Client: My target is a bacterial antibiotic biosynthesis monooxygenase. The site is a mainly helical surface with adjoining strands and a loop.

Target sequence: MLGREEEGILMFVVVAKIKAKAGKGDELAEVFKRLVDYVTENEADTLTYICSRSSKNPDEFVFFERYVNEKAFQDHTSSQQFIEMAAAMQGMVEGPVEMDTYQEIAGKF

Starting nanobody: QVQLQESGGGLVQAGGSLRLSCAASGNIRKLLNLGWYRQAPGKEREFVAAISIYLTTLYADSVKGRFTISRDNAKNTVYLQMNSLKPEDTAVYYCASVYHNYWGQGTQVTVSS

Predicted starting complex, target first:
Amino acid sequence: MLGREEEGILMFVVVAKIKAKAGKGDELAEVFKRLVDYVTENEADTLTYICSRSSKNPDEFVFFERYVNEKAFQDHTSSQQFIEMAAAMQGMVEGPVEMDTYQEIAGKF
Amino acid sequence: QVQLQESGGGLVQAGGSLRLSCAASGNIRKLLNLGWYRQAPGKEREFVAAISIYLTTLYADSVKGRFTISRDNAKNTVYLQMNSLKPEDTAVYYCASVYHNYWGQGTQVTVSS
Repeated sequence: MLGREEEGILMFVVVAKIKAKAGKGDELAEVFKRLVDYVTENEADTLTYICSRSSKNPDEFVFFERYVNEKAFQDHTSSQQFIEMAAAMQGMVEGPVEMDTYQEIAGKF
Repeated sequence: QVQLQESGGGLVQAGGSLRLSCAASGNIRKLLNLGWYRQAPGKEREFVAAISIYLTTLYADSVKGRFTISRDNAKNTVYLQMNSLKPEDTAVYYCASVYHNYWGQGTQVTVSS
């Protein structure tokens, strides 16, 4: 059985770490699930968008994100849905989001 | 790190205008999307307007046609021109880089009837 060859080669990667304010972790997780649902349905150029919750600290979350390019990442952060959800999260998030960007060099998909 | 400093708030009569400024400094990668948010006493903070470094704009429905957001990338400064002000626009206005959770201290806008 011959599958289709993957067309994407090297993607733009974002890792973002977010800490909930004490007692807000479950509420924040629900907002993040809605954000993931929106991205899944609407952002064709966001190839991977995974929110994970720390197994050791339930107030800590990490997003692993893969985009076709940096422009797609900028479009994601500029969308009205993201902007409105970010405002809704304001009272739930402790401190700055810790974000780093990477150029993908290899992976199993 | 990012610093955001609002200015331009004040008291104005209904129907009047104000122009808010937000001076931003720090890591440019954290200043790509900036916006204005407001909070009236006893209410949740709400989105007002946002602008990207590419000058793409978004507005809340309640302010469309009355407020204009603009940005001077050379100065890292974002502006909110508020026209046709109403008493319900009374709030503390915050400048923010919301993706990164950076917020200014806020500036008070009071619209008297």

Consultant: Every structure here, and every gain, loss or tie, is a computational estimate rather than a measurement. Numbering runs sequentially along each chain, without an antibody scheme. Each variant is compared with the reference, the best design so far.

Client: True or false: A50S with V98I would boost the binder's affinity.

Consultant: False; predicted affinity goes down. Binder Ala50 in CDR2 grazes target Ile83, and Val98 in CDR3 rests on target Ala86. The variant has no reliable placement. Isoleucine may crowd the helix, but either mutation could be responsible.

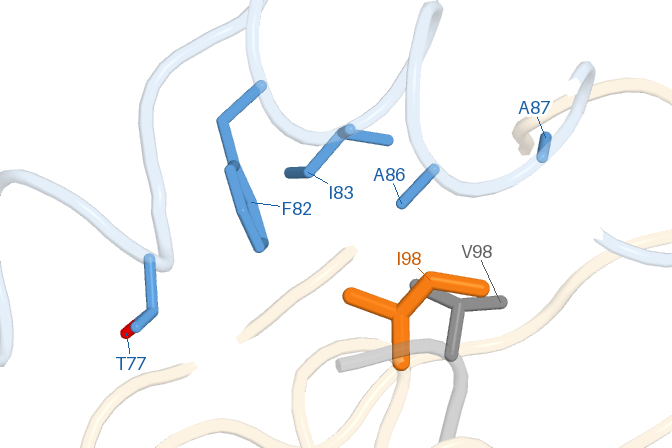
V98I near target Ile83 and Ala86, with the old side chain gray, the new orange and target residues blue. In every panel, a dashed line is a polar contact in that particular model; the description keeps to bonds found in a majority of the models.

Client: Is Y54L with Y102P tolerated without loss of affinity?

Consultant: Yes, predicted affinity is about unchanged. In a shifted pose, binder Leu54 reaches target Asp75 and Ser78 as well as Gln74. Binder Pro102 loses tyrosine's contact with target Pro96, so the effects may cancel. The reference stays.

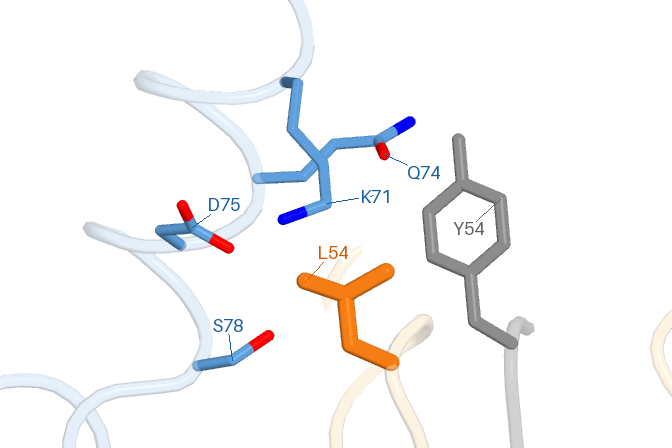
Y54L near target Gln74, Asp75 and Ser78.

Client: Would you expect R29K with L32N, in CDR1, to destabilise the complex?

Consultant: No, modelled stability stays level, and neither is kept. Binder Leu32 only brushes target Gln74, whereas Asn32 hydrogen-bonds to target Gln74 and Thr77. However, binder Asn33 loses its own bond to Thr77. Neither side chain at 29 makes lasting contact.

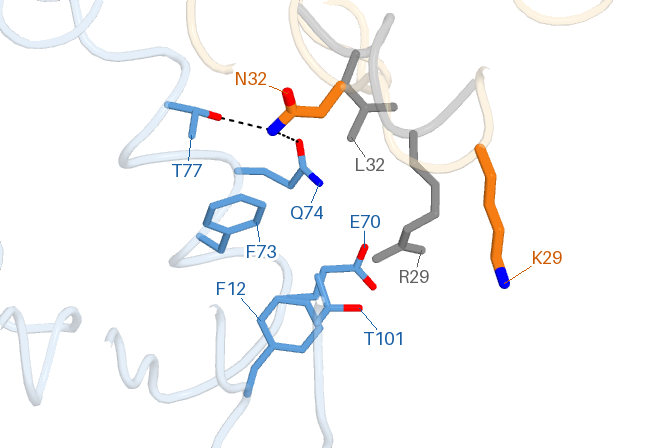
L32N and R29K near target Glu70, Gln74 and Thr77.

Client: True or false: S52Y with N101K would raise affinity.

Consultant: False; predicted affinity falls sharply, with no dependable pose. Binder Ser52 skims target Ser78, and Asn101 hydrogen-bonds to the backbone of target Gly95. Added bulk or charge may fit poorly there.

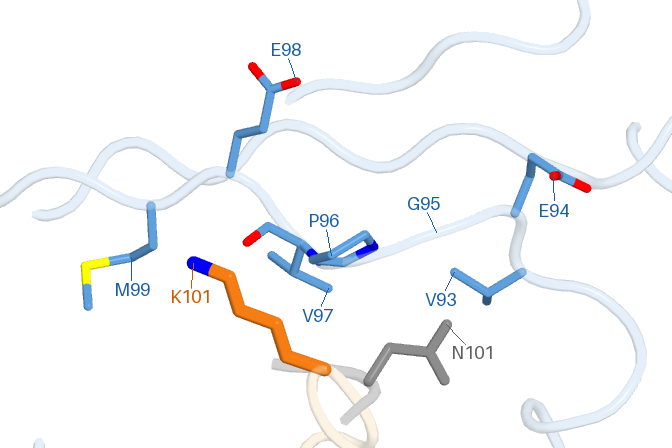
N101K overlaid on the reference pose, near target Val93 and Gly95.

Client: Is N101Q tolerated?

Consultant: Yes, and predicted affinity improves greatly, making this the reference. One methylene longer, binder Gln101 gives up the bond to target Gly95 and lies against target Gln90 and Val93. The pose shifts: binder Arg29, Tyr37 and Phe47 gain target Phe12, Gln90 and Ala87 respectively, while binder Asn33 loses target Ser78. The benefit probably comes from this wider reseating.

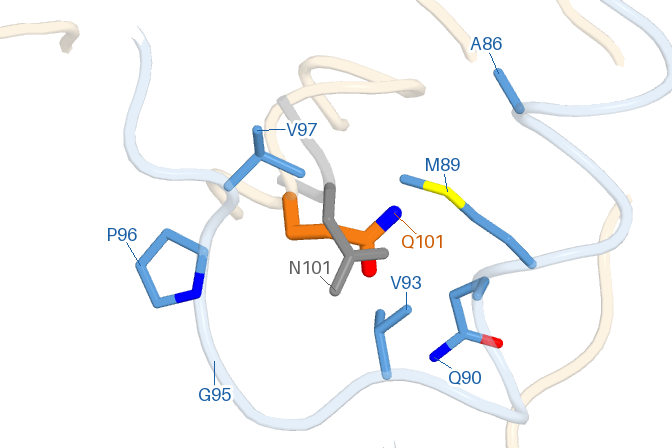
N101Q near target Gln90, Val93 and Gly95.

Client: Would Y54I with Y99W destabilise the complex?

Consultant: Yes, it is predicted to. Binder Ile54 keeps only target Ser78, losing Gln74 and the hydrogen bond to Asp75. Binder Tyr99 occupies a hydrophobic pocket of target Ile18, Phe82, Met85, Ala86, Met89 and Val97; tryptophan misses Met85. Either loss could matter.

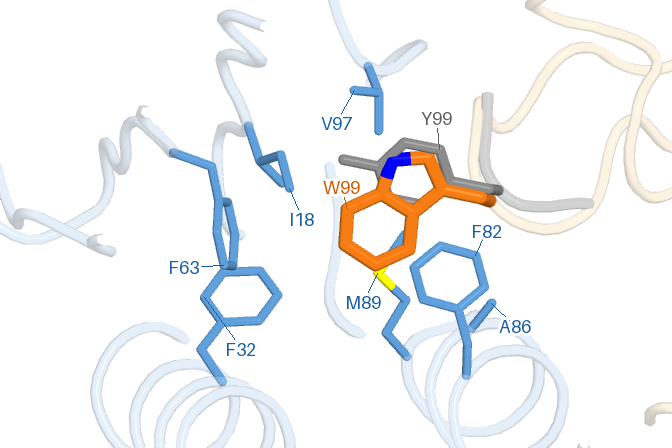
Y99W near target Ile18, Phe82 and Met89.

Client: True or false: L32S would boost affinity.

Consultant: False; computed affinity drops steeply, and the pose becomes uncertain. Binder Leu32 now leans on target Phe73 and Gln74. Serine is probably too short to cover them, whereas the larger asparagine reaches this helix in the earlier pose.

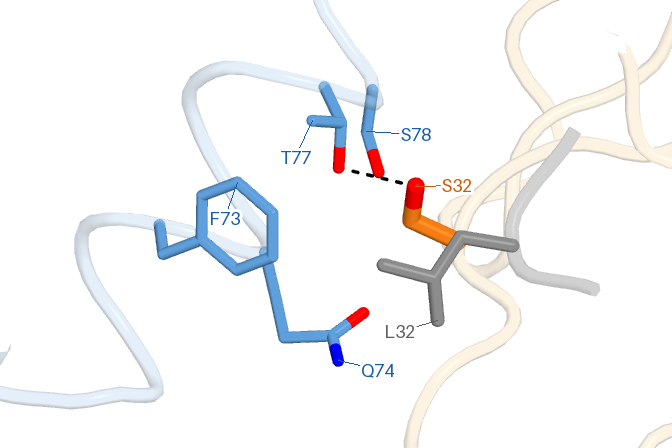
L32S near target Phe73, Gln74 and Thr77.

Client: Is V98K tolerated without loss of affinity?

Consultant: No, much of the predicted affinity is lost, and no convincing pose emerges. Binder Val98 sits against target Ala86, a small nonpolar residue that likely offers lysine neither room nor a partner for its charge.

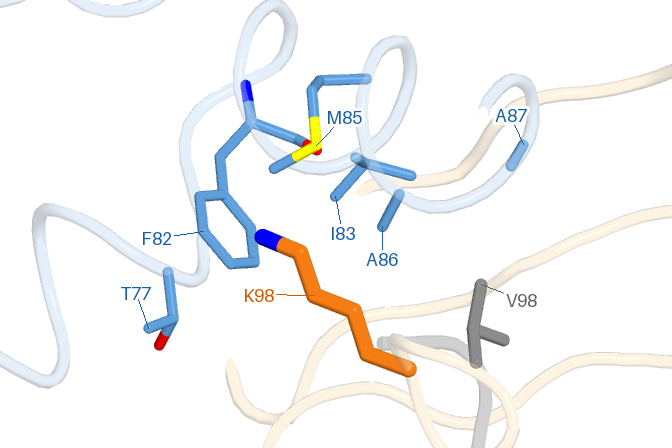
V98K overlaid on the reference pose, near target Phe82 and Ala86.

Client: Would you expect N33V with Y54L to destabilise the complex?

Consultant: No, the modelled complex is stabilised, and both enter the reference. Binder Val33 trades a hydrogen bond to target Thr77's backbone for packing against that residue, while keeping target Ile83. Binder Leu54 retains only target Ser78, to which binder Ser52 gains a hydrogen bond. Valine plausibly suits this partly nonpolar patch, but its contribution is not isolated.

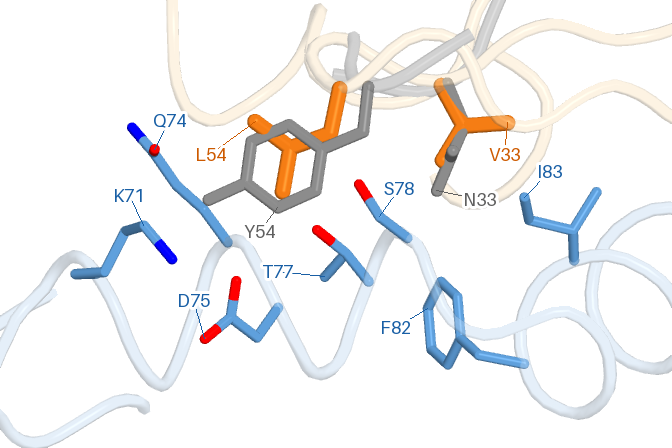
Y54L and N33V near target Thr77, Ser78 and Ile83.

Client: True or false: L54S with Y102W would raise affinity.

Consultant: False; predicted affinity stays level, so the reference stands. Binder Ser54 replaces packing against target Ser78 with a hydrogen bond, and Trp102 covers target Pro96 as tyrosine does. Both look like even exchanges.

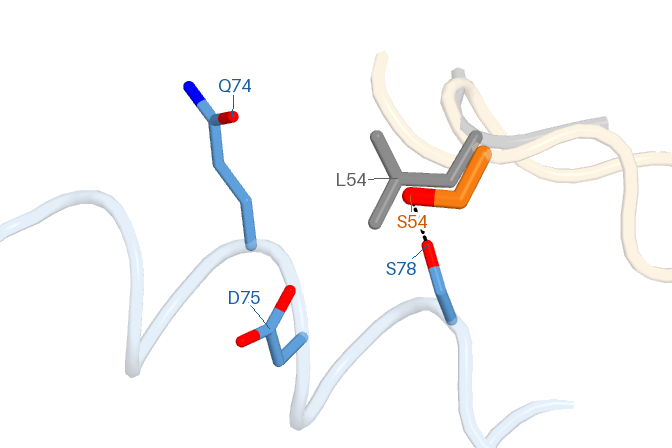
L54S near target Gln74, Asp75 and Ser78.

Client: Is S52N with Y99R tolerated?

Consultant: No, predicted affinity falls heavily, and the binder cannot be placed reliably. Arginine would bring charge into the hydrophobic pocket around binder Tyr99, while asparagine could disturb the bond from binder Ser52 to target Ser78.

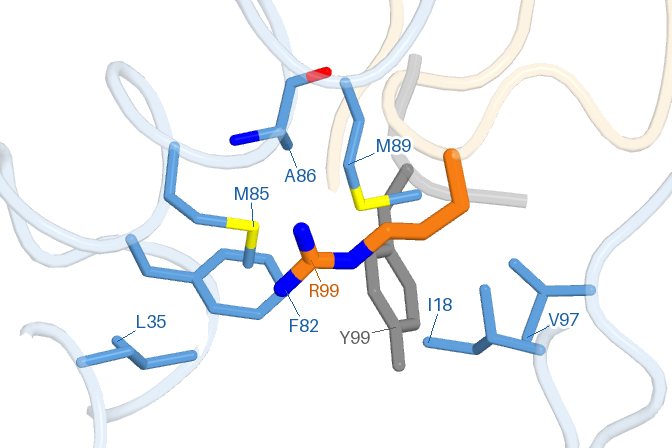
Y99R overlaid on the reference pose, near target Ile18, Phe82 and Met89.

Client: Would R29Y with H100N destabilise the complex?

Consultant: No, it is predicted to be more stable, and this becomes the reference. Binder Tyr29 swaps arginine's salt bridge with target Glu70 for a hydrogen bond, and packs against target Glu70 and Phe73 besides Phe12 and Thr101. Binder Asn100 loses histidine's packing but keeps the backbone hydrogen bond with target Val97. A ring may suit those phenylalanines, though the gain belongs to the pair.

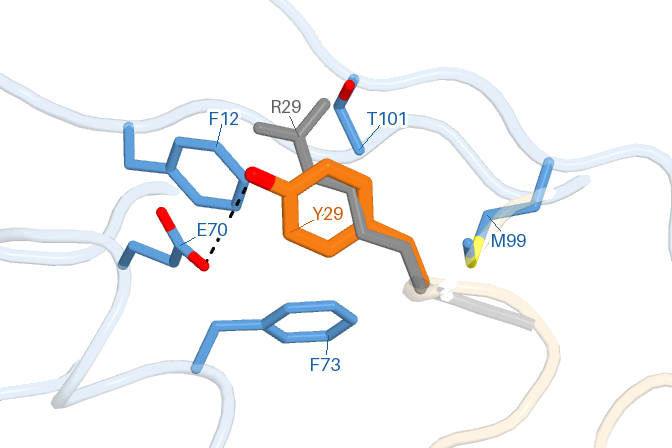
R29Y near target Phe12, Glu70 and Phe73.

Client: True or false: S52R with L54R would boost affinity.

Consultant: False; expected affinity goes far down. Binder Arg52 still bonds to target Ser78, through its backbone. Binder Leu54 spans target Gln74, Asp75 and Ser78 in this reference, whereas Arg54 only hydrogen-bonds to Gln74. Two long, neighbouring cations may cost more than those bonds repay.

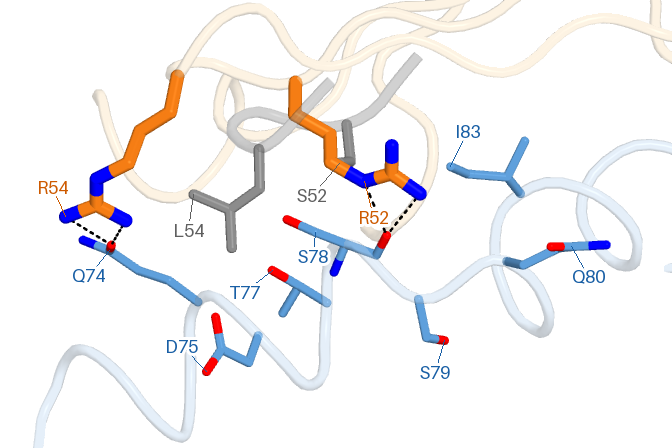
S52R and L54R near target Gln74 and Ser78.

Client: Is L54M with Y99K tolerated without loss of affinity?

Consultant: No, the predicted loss is large. Binder Met54 touches only target Ser78. Binder Lys99 lies along target Phe73, Thr77 and Phe82, leaving most of the pocket, perhaps because burying its charge is costly.

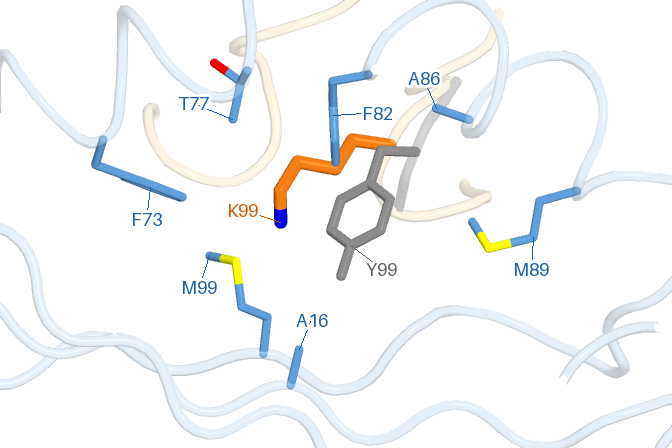
Y99K near target Phe73, Thr77 and Phe82.

Client: Would you expect I53V to destabilise the complex?

Consultant: No, computed stability is about the same. Either binder side chain contacts target Gln74, so the extra methyl seems dispensable. The reference keeps isoleucine.

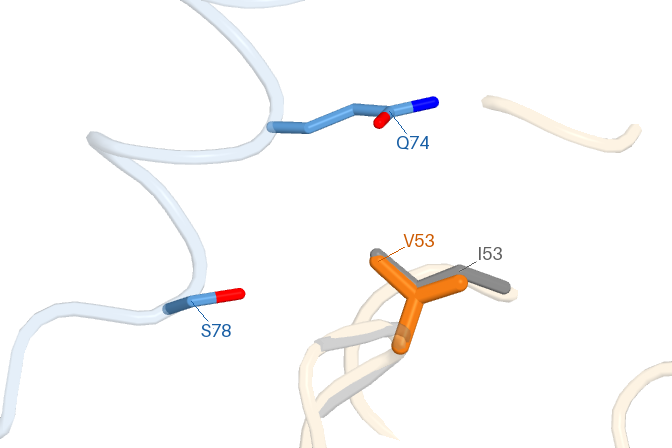
I53V near target Gln74 and Ser78.

Client: True or false: L54F with L58D would raise affinity.

Consultant: False; predicted affinity plunges, without a trustworthy pose. Binder Leu58 lies against target Ile83 and Glu84, where aspartate could lose hydrophobic contact and repel the glutamate. The bulkier Phe54 may also fit poorly beside target Ser78.

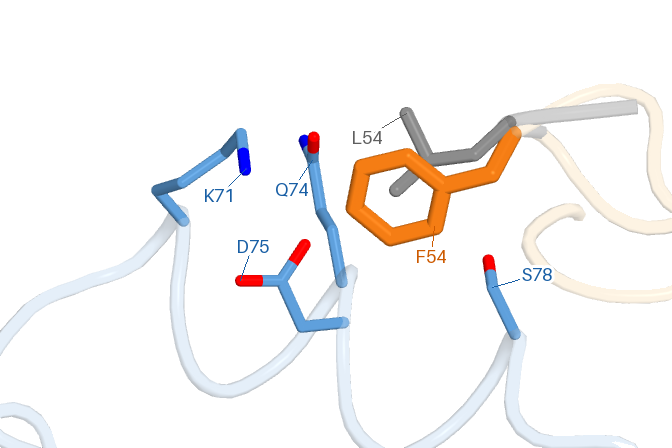
L54F overlaid on the reference pose, near target Gln74, Asp75 and Ser78.

Client: Is Y29L with Y102H tolerated?

Consultant: No, predicted affinity is lower. Binder Leu29 loses target Phe12 and the hydrogen bond to Glu70, while binder His102 no longer holds target Pro96. Both tyrosines may supply useful surface.

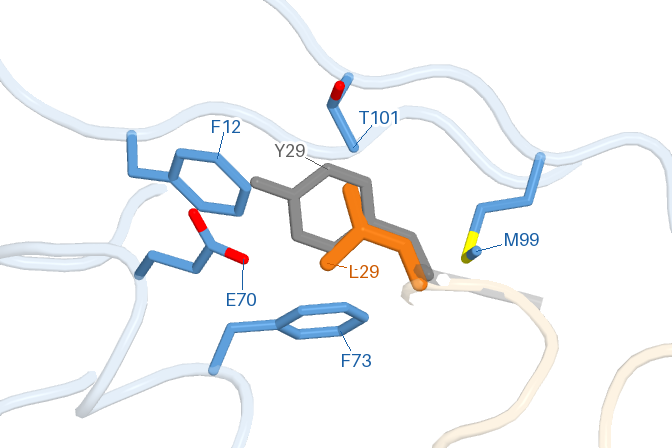
Y29L near target Phe12, Glu70 and Phe73.

Client: Which design is best overall?

Consultant: The one carrying R29Y, N33V, Y54L, H100N and N101Q. Its interface is confidently modelled, and it is predicted to bind far better than the start.

Final sequence: QVQLQESGGGLVQAGGSLRLSCAASGNIYKLLVLGWYRQAPGKEREFVAAISILLTTLYADSVKGRFTISRDNAKNTVYLQMNSLKPEDTAVYYCASVYNQYWGQGTQVTVSS

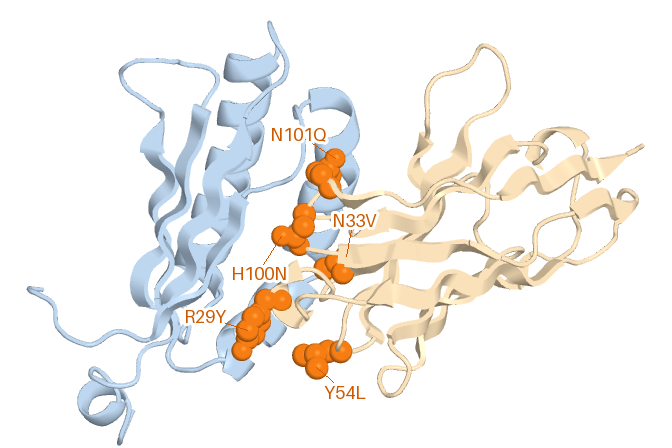
The final complex, with the target pale blue, the binder pale orange and mutated side chains as orange spheres.

Client: What does this target want from a binder?

Consultant: In CDR3, the predictions favor Tyr99 in the hydrophobic pocket, compact Val98 against target Ala86, a backbone bond from position 100 to target Val97, and tyrosine or tryptophan at 102 over target Pro96. Glutamine at 101 gives the clearest single gain.

In CDR1, they favor Tyr29 by the target's phenylalanines, with nonpolar Leu32 and Val33 along the helices. In CDR2, they favor small Ser52 at target Ser78 and Leu58 on target Ile83, while binder positions 53 and 54 allow some variety.

They disfavor serine at binder position 32 and lysine at 98. Variants adding charge at 52, 54, 58, 99 or 101 also fare much worse, though that evidence comes only from paired mutations.